User: The target is the geranylgeranyl transferase type-2 alpha subunit from Rotaria.

Target sequence: MSVHGQVKVRTSAEQKAARERQRAEKLRLYLTQYESILNNRHLIDSFQLLKQTENILIDHPDCFTLWNIRRESIIKLNDDQLKEYLEKELQITQICLKSNPKSYSCWYQRQWCLKLLKEIFNLNLYQNELQLCKKYLEYFIYRQK

Starting minibinder: MTKEELRELIKKDLKEAKEAGLSDKGFAEFQLFVVLELAEEPEEVSPELIEAYQKASNYLKSQ

Co-folded model of the target and the binder:
Amino acid sequence: MSVHGQVKVRTSAEQKAARERQRAEKLRLYLTQYESILNNRHLIDSFQLLKQTENILIDHPDCFTLWNIRRESIIKLNDDQLKEYLEKELQITQICLKSNPKSYSCWYQRQWCLKLLKEIFNLNLYQNELQLCKKYLEYFIYRQK
Amino acid sequence: MTKEELRELIKKDLKEAKEAGLSDKGFAEFQLFVVLELAEEPEEVSPELIEAYQKASNYLKSQ
């Protein structure tokens, strides 16, 4: 009988089970947040919707539906805010691409932003985008699996 | 290589990628879109732009 059972040494099986419970809880939280957005999007203002979707997309950038919700929210903004949020969207997608550089949804979001910035604000960022694309393509060619 | 030649090559590569369903190589497709947009500028097609096209095209067509 241990008098000092305050600190329990976990077995390898207990450590694995604890990690699996943490994974399951994180997934459940993600699905709850996702479902809440889909069910309540008409009640959430555009700025809160953009913040809530950003929080999810940082960890789950492959969710095309959330990117689509963001595009619908951003395009409704007035010109000053539209430009600001398009530029912020480029920053957010770049963060997502660092963790998931093959995300088609994320690259599509960037192209959408670049097109609008050029067409609406005459801001041509395609040379900068070429340097980013080259960096990722060289990385994948070099690592080719 | 002329602007018109480069643009036609990119359009052909993008059409073939779409028909083949190669969307999992989307970053190379987006590099081709960027090169296409830059090739619309009035300036000469630079060696950098030609190289960017060739690398993306080769990656999409890799066997």

Model: All structures and binding effects here are predictions, not measurements.

User: What does S23P do? The binder's Ser23 only grazes the target's Tyr104.

Model: It outperforms the start in silico and becomes the working design. Pro23 makes no lasting target contact, but binder Asp24 gains a salt bridge to target Lys102, so the benefit may be indirect.

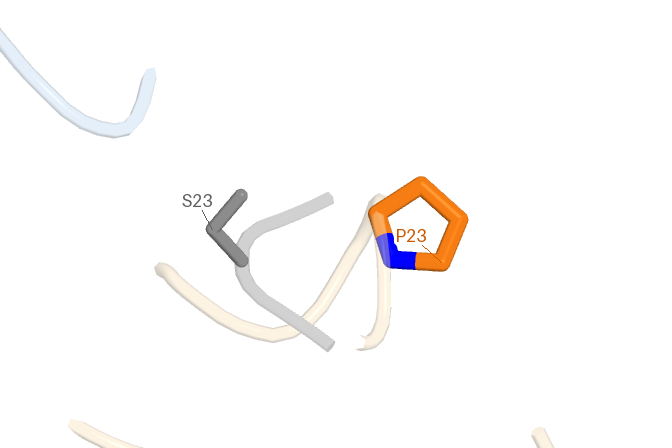
S23P, with the old binder overlaid on the new pose: old side chains are gray, new ones orange and target residues blue, though none is near enough here. Here and below, any dashes link polar atoms that lie close in one sampled model; the text counts only contacts that most of the models share.

User: And K25E+F27M? Binder Lys25 has no stable contact, while Phe27 lies against target Trp107, Cys133, Tyr136, Leu137 and Phe140.

Model: The modelled interaction gets much stronger, and both substitutions carry forward. The binder shifts, placing Met27 against target Lys102, Tyr104, Trp107 and Phe140, while Glu25 stays free. Flexible methionine may fit this aromatic patch better, though neither substitution is tested alone.

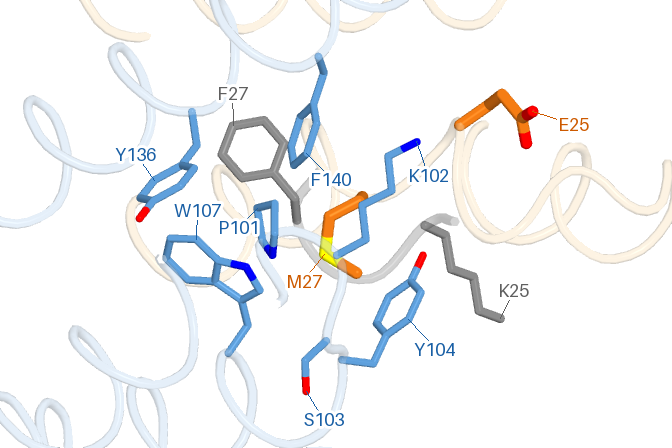
K25E+F27M, with target Lys102, Tyr104, Trp107 and Phe140.

User: What about E40A? Binder loop residue Glu40 hydrogen-bonds to target Asn124.

Model: It underperforms the working design in silico, so Glu40 stays. Alanine cannot form that side-chain bond, which probably explains the loss.

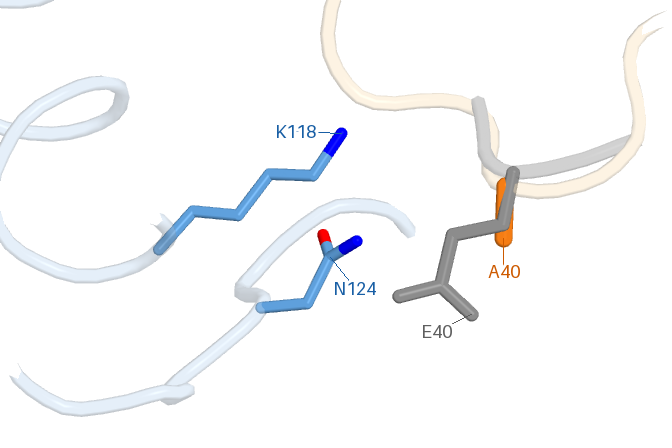
E40A, with target Lys118 and Asn124.

User: In binder helix 3, Tyr59 rests on target Phe140 and Ile141. How does Y59K fare?

Model: The modelled interaction gets much weaker, and Tyr59 remains. No reliable binding arrangement emerges; a charge may suit this hydrophobic patch poorly.

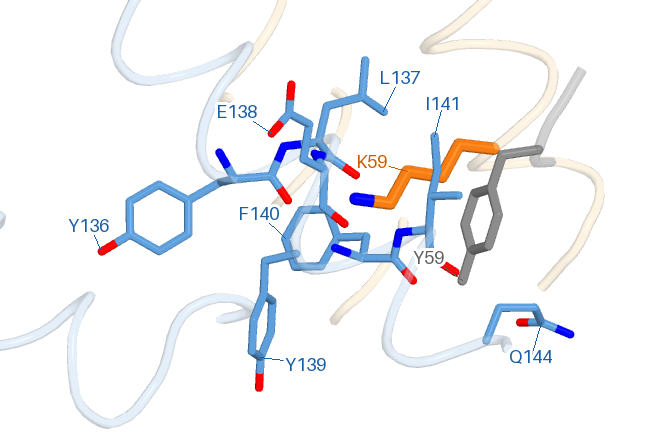
Y59K overlaid on the earlier pose, with target Phe140 and Ile141.

User: And Q31Y, in binder helix 2? Gln31 touches target Trp107 and Cys133.

Model: This step underperforms badly in silico and is dropped. Tyr31 meets target Leu130, Cys133, Lys134 and Leu137, while the binder moves and loses contacts with target Lys102. The ring may be too bulky for the earlier fit.

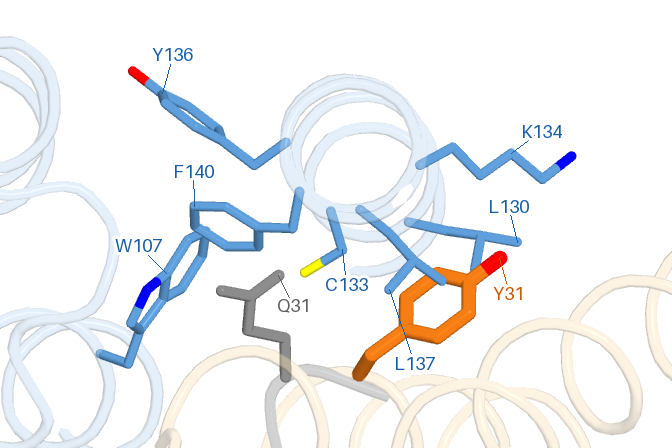
Q31Y, with target Trp107, Leu130, Cys133 and Leu137.

User: What if Y59V replaces the tyrosine beside target Phe140 and Ile141?

Model: The modelled interaction is essentially unchanged, so Tyr59 stays. Valine still touches Ile141. Taken with lysine's result, this suggests that hydrophobic character matters more than the ring.

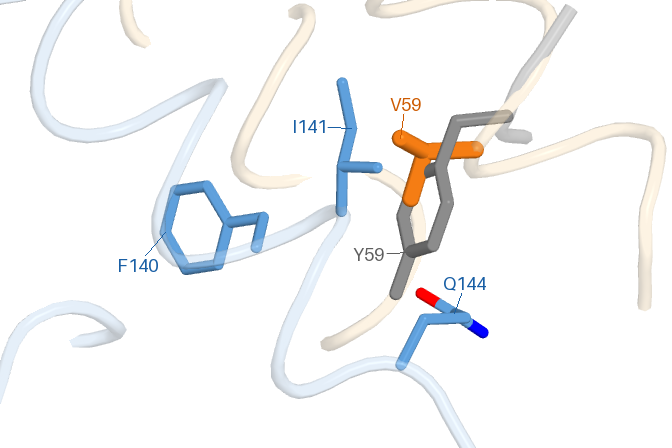
Y59V, with target Phe140, Ile141 and Gln144.

User: What about L38R? Binder Leu38 contacts target Leu114 and Tyr126, and its backbone bonds to Asn124.

Model: It comes out about level in silico and is not kept. Arg38 retains Tyr126, and the shifted binder gains a salt bridge from Glu25 to target Lys102. Gains and losses may cancel.

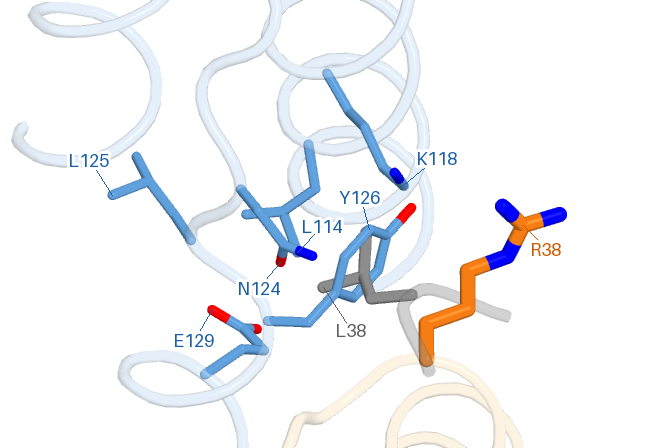
L38R, with target Leu114, Asn124 and Tyr126.

User: L38F+E48D changes that same leucine plus binder Glu48, which hydrogen-bonds to target Gln127 and Gln131 and pairs with Lys134. What happens?

Model: The modelled interaction gets far weaker, and neither is kept. The binder shifts, with Phe38 against target Lys118 and Tyr126. Asp48 keeps only the salt bridge, perhaps being too short for the glutamines, but either substitution could be responsible.

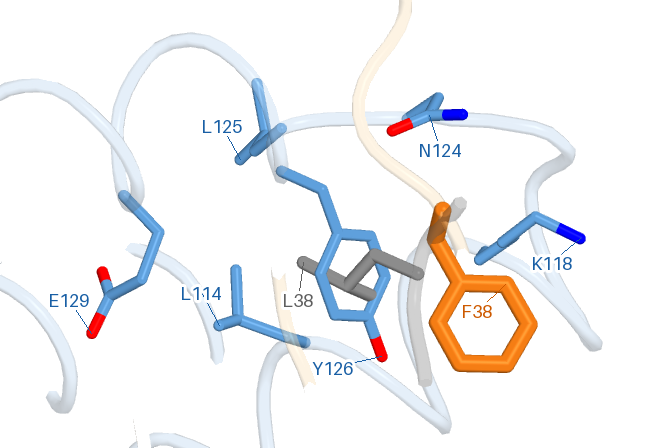
L38F, with target Leu114, Lys118 and Tyr126.

User: And E29Y? Glu29, in binder helix 2, has no consistent target contact.

Model: It outperforms in silico and joins the working design. Tyr29 has no regular partner either. Elsewhere, binder Leu32 reaches target Cys133 and binder Asp24 regains its salt bridge, while other contacts disappear. The contacts offer no clear explanation.

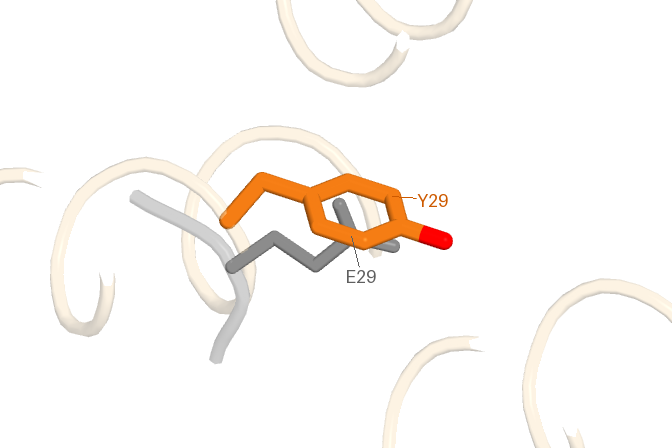
E29Y, with no target residue near enough to draw.

User: How about V35K+A39T? Binder Val35 nestles among target Tyr126, Glu129, Leu130 and Cys133, and binder Ala39 touches Tyr126.

Model: The pair underperforms heavily in silico and is discarded. The binder cannot be placed reliably. Burying lysine's charge is a plausible cause, though threonine may contribute.

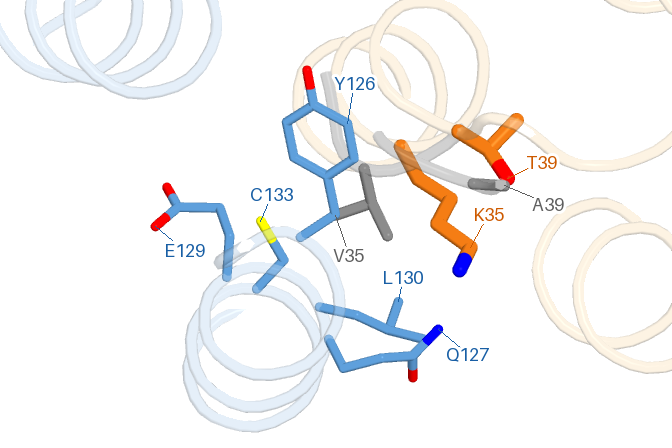
V35K+A39T, with target Tyr126, Glu129, Leu130 and Cys133.

User: Binder Phe30 sits against target Tyr104, Trp107 and Tyr108. What does F30A do?

Model: The modelled interaction gets weaker, so Phe30 stays. Ala30 loses those contacts, presumably because a methyl group cannot reach the aromatic cluster.

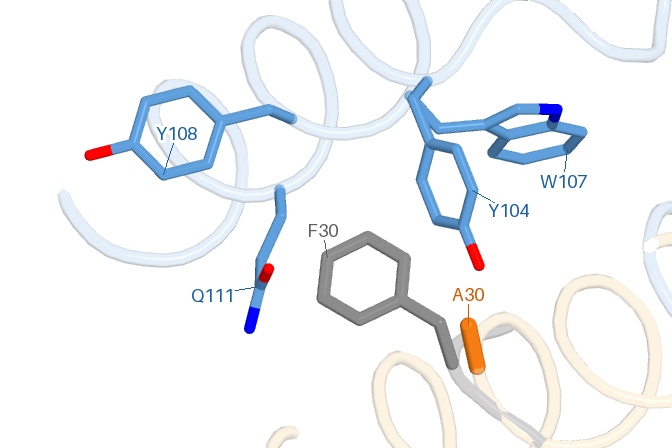
F30A, with target Tyr104, Trp107 and Tyr108.

User: And A28K? Binder Ala28 just brushes target Leu137 and Ile141.

Model: In silico it underperforms by a wide margin, and Ala28 remains. Lys28 presses against target Leu137 and Phe140, while binder helix 3 loses contacts with target Tyr142. A long, charged side chain probably crowds this hydrophobic spot.

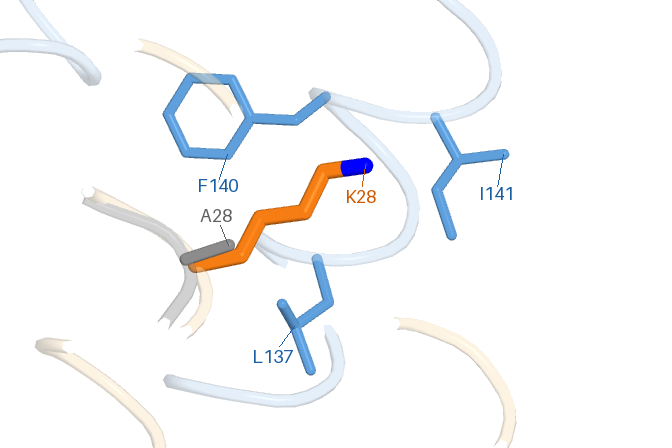
A28K, with target Leu137, Phe140 and Ile141.

User: What about Q31E+K55Q? Binder Gln31 touches target Trp107, while binder Lys55 pairs with target Glu138 and leans on Tyr142.

Model: A much weaker modelled interaction rules the pair out. Glu31 sits near the like-charged target Glu129, and Gln55 loses both partners. Repulsion and the missing salt bridge could each contribute.

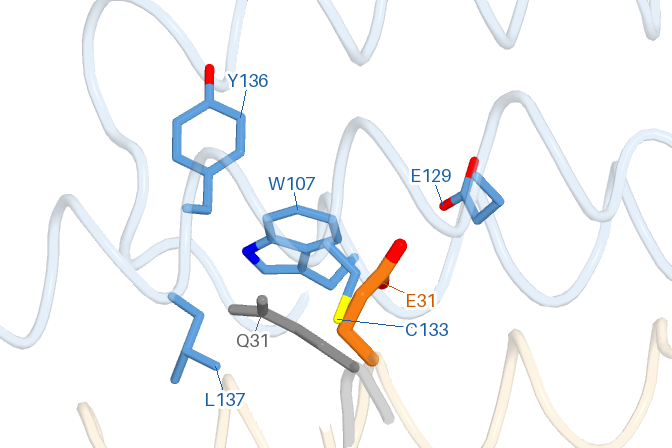
Q31E, with target Trp107, Glu129 and Cys133.

User: And E48W? Binder Glu48 engages target Gln127, Leu130, Gln131 and Lys134.

Model: It underperforms sharply in silico, so Glu48 stays. No dependable pose is predicted, possibly because a bulky, neutral ring cannot replace the carboxylate's polar network.

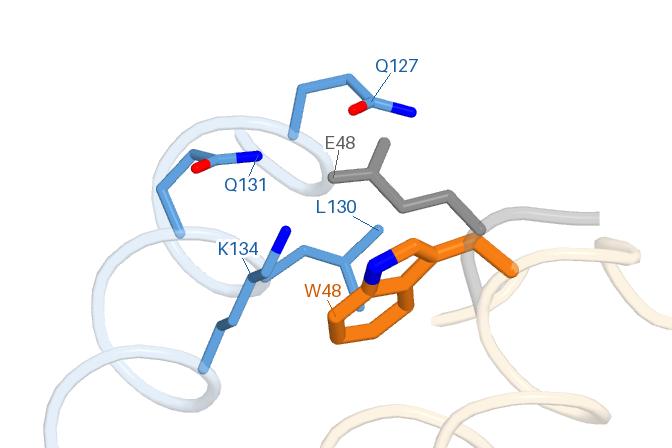
E48W, with target Gln127, Gln131 and Lys134.

User: How does M27W+L38Y fare? Binder Met27 touches target Tyr104 and Trp107, and binder Leu38 meets target Leu114, Tyr126 and Glu129.

Model: The modelled interaction gets far weaker, and both are dropped. Trp27 loses target Trp107. Tyr38 adds hydrogen bonds to the target backbone, but binder Glu40 loses its bond to target Asn124. Either larger ring may disturb the fit.

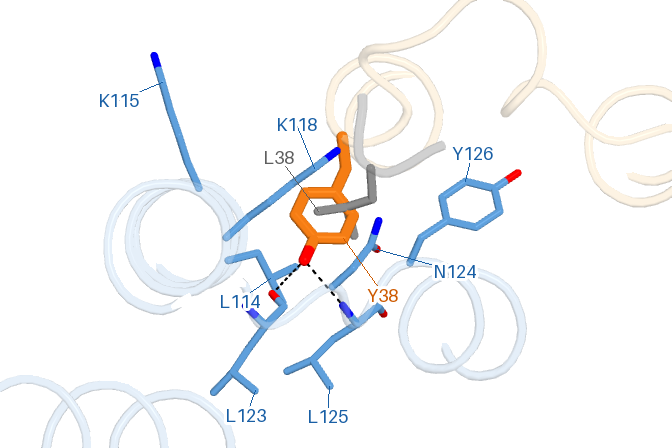
L38Y, with target Leu114, Lys118, Leu125 and Tyr126.

User: And Q31L+V34T? In binder helix 2, Gln31 contacts target Trp107, and Val34 contacts target Gln111.

Model: This step outperforms the working design in silico and is kept. Leu31 lies against target Trp107, Cys133 and Tyr136, while Thr34 adds a hydrogen bond to Gln111. Fuller hydrophobic packing, the new bond or both may explain it.

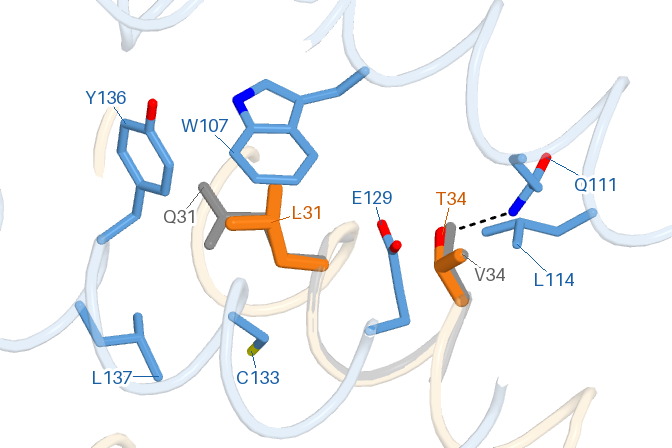
Q31L+V34T, with target Trp107, Gln111, Cys133 and Tyr136.

User: Which design ranks highest?

Model: The one carrying S23P+K25E+F27M+E29Y+Q31L+V34T, which far outperforms the start in silico: MTKEELRELIKKDLKEAKEAGLPDEGMAYFLLFTVLELAEEPEEVSPELIEAYQKASNYLKSQ

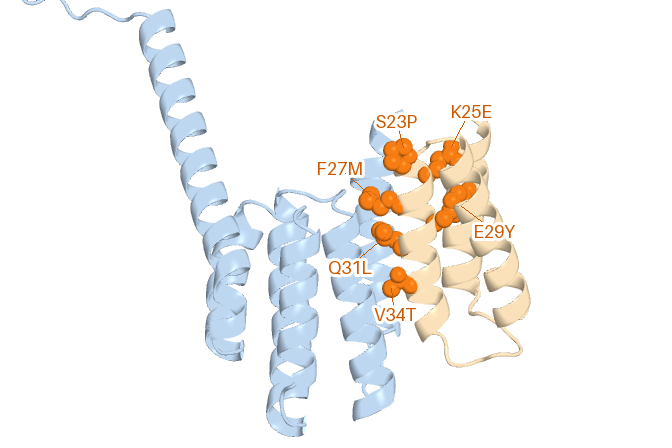
The final complex, with the target pale blue, the binder pale orange and side chains differing from the start as orange spheres.

User: What does this target want from a binder?

Model: The predictions favor a largely hydrophobic face on binder helix 2: Phe30 against the target's aromatic cluster, a small residue at 28 and probably a compact, nonpolar one at 35. Met27, Leu31 and the hydrogen-bonding Thr34 are favored too, though only as members of pairs. Pro23 and Tyr29 appear to help indirectly.

Around that core, they favor binder Glu40 facing target Asn124, binder Glu48 facing target Gln131 and Lys134, and possibly binder Lys55 opposite target Glu138. Binder position 59 accepts tyrosine or valine, and 38 accepts leucine or arginine.

They disfavor lysine at 28 or 59, tyrosine at 31, tryptophan at 48 and alanine at 30 or 40. With less certainty, paired substitutions also argue against lysine at 35, glutamate at 31, aspartate at 48 and large rings at 27 or 38.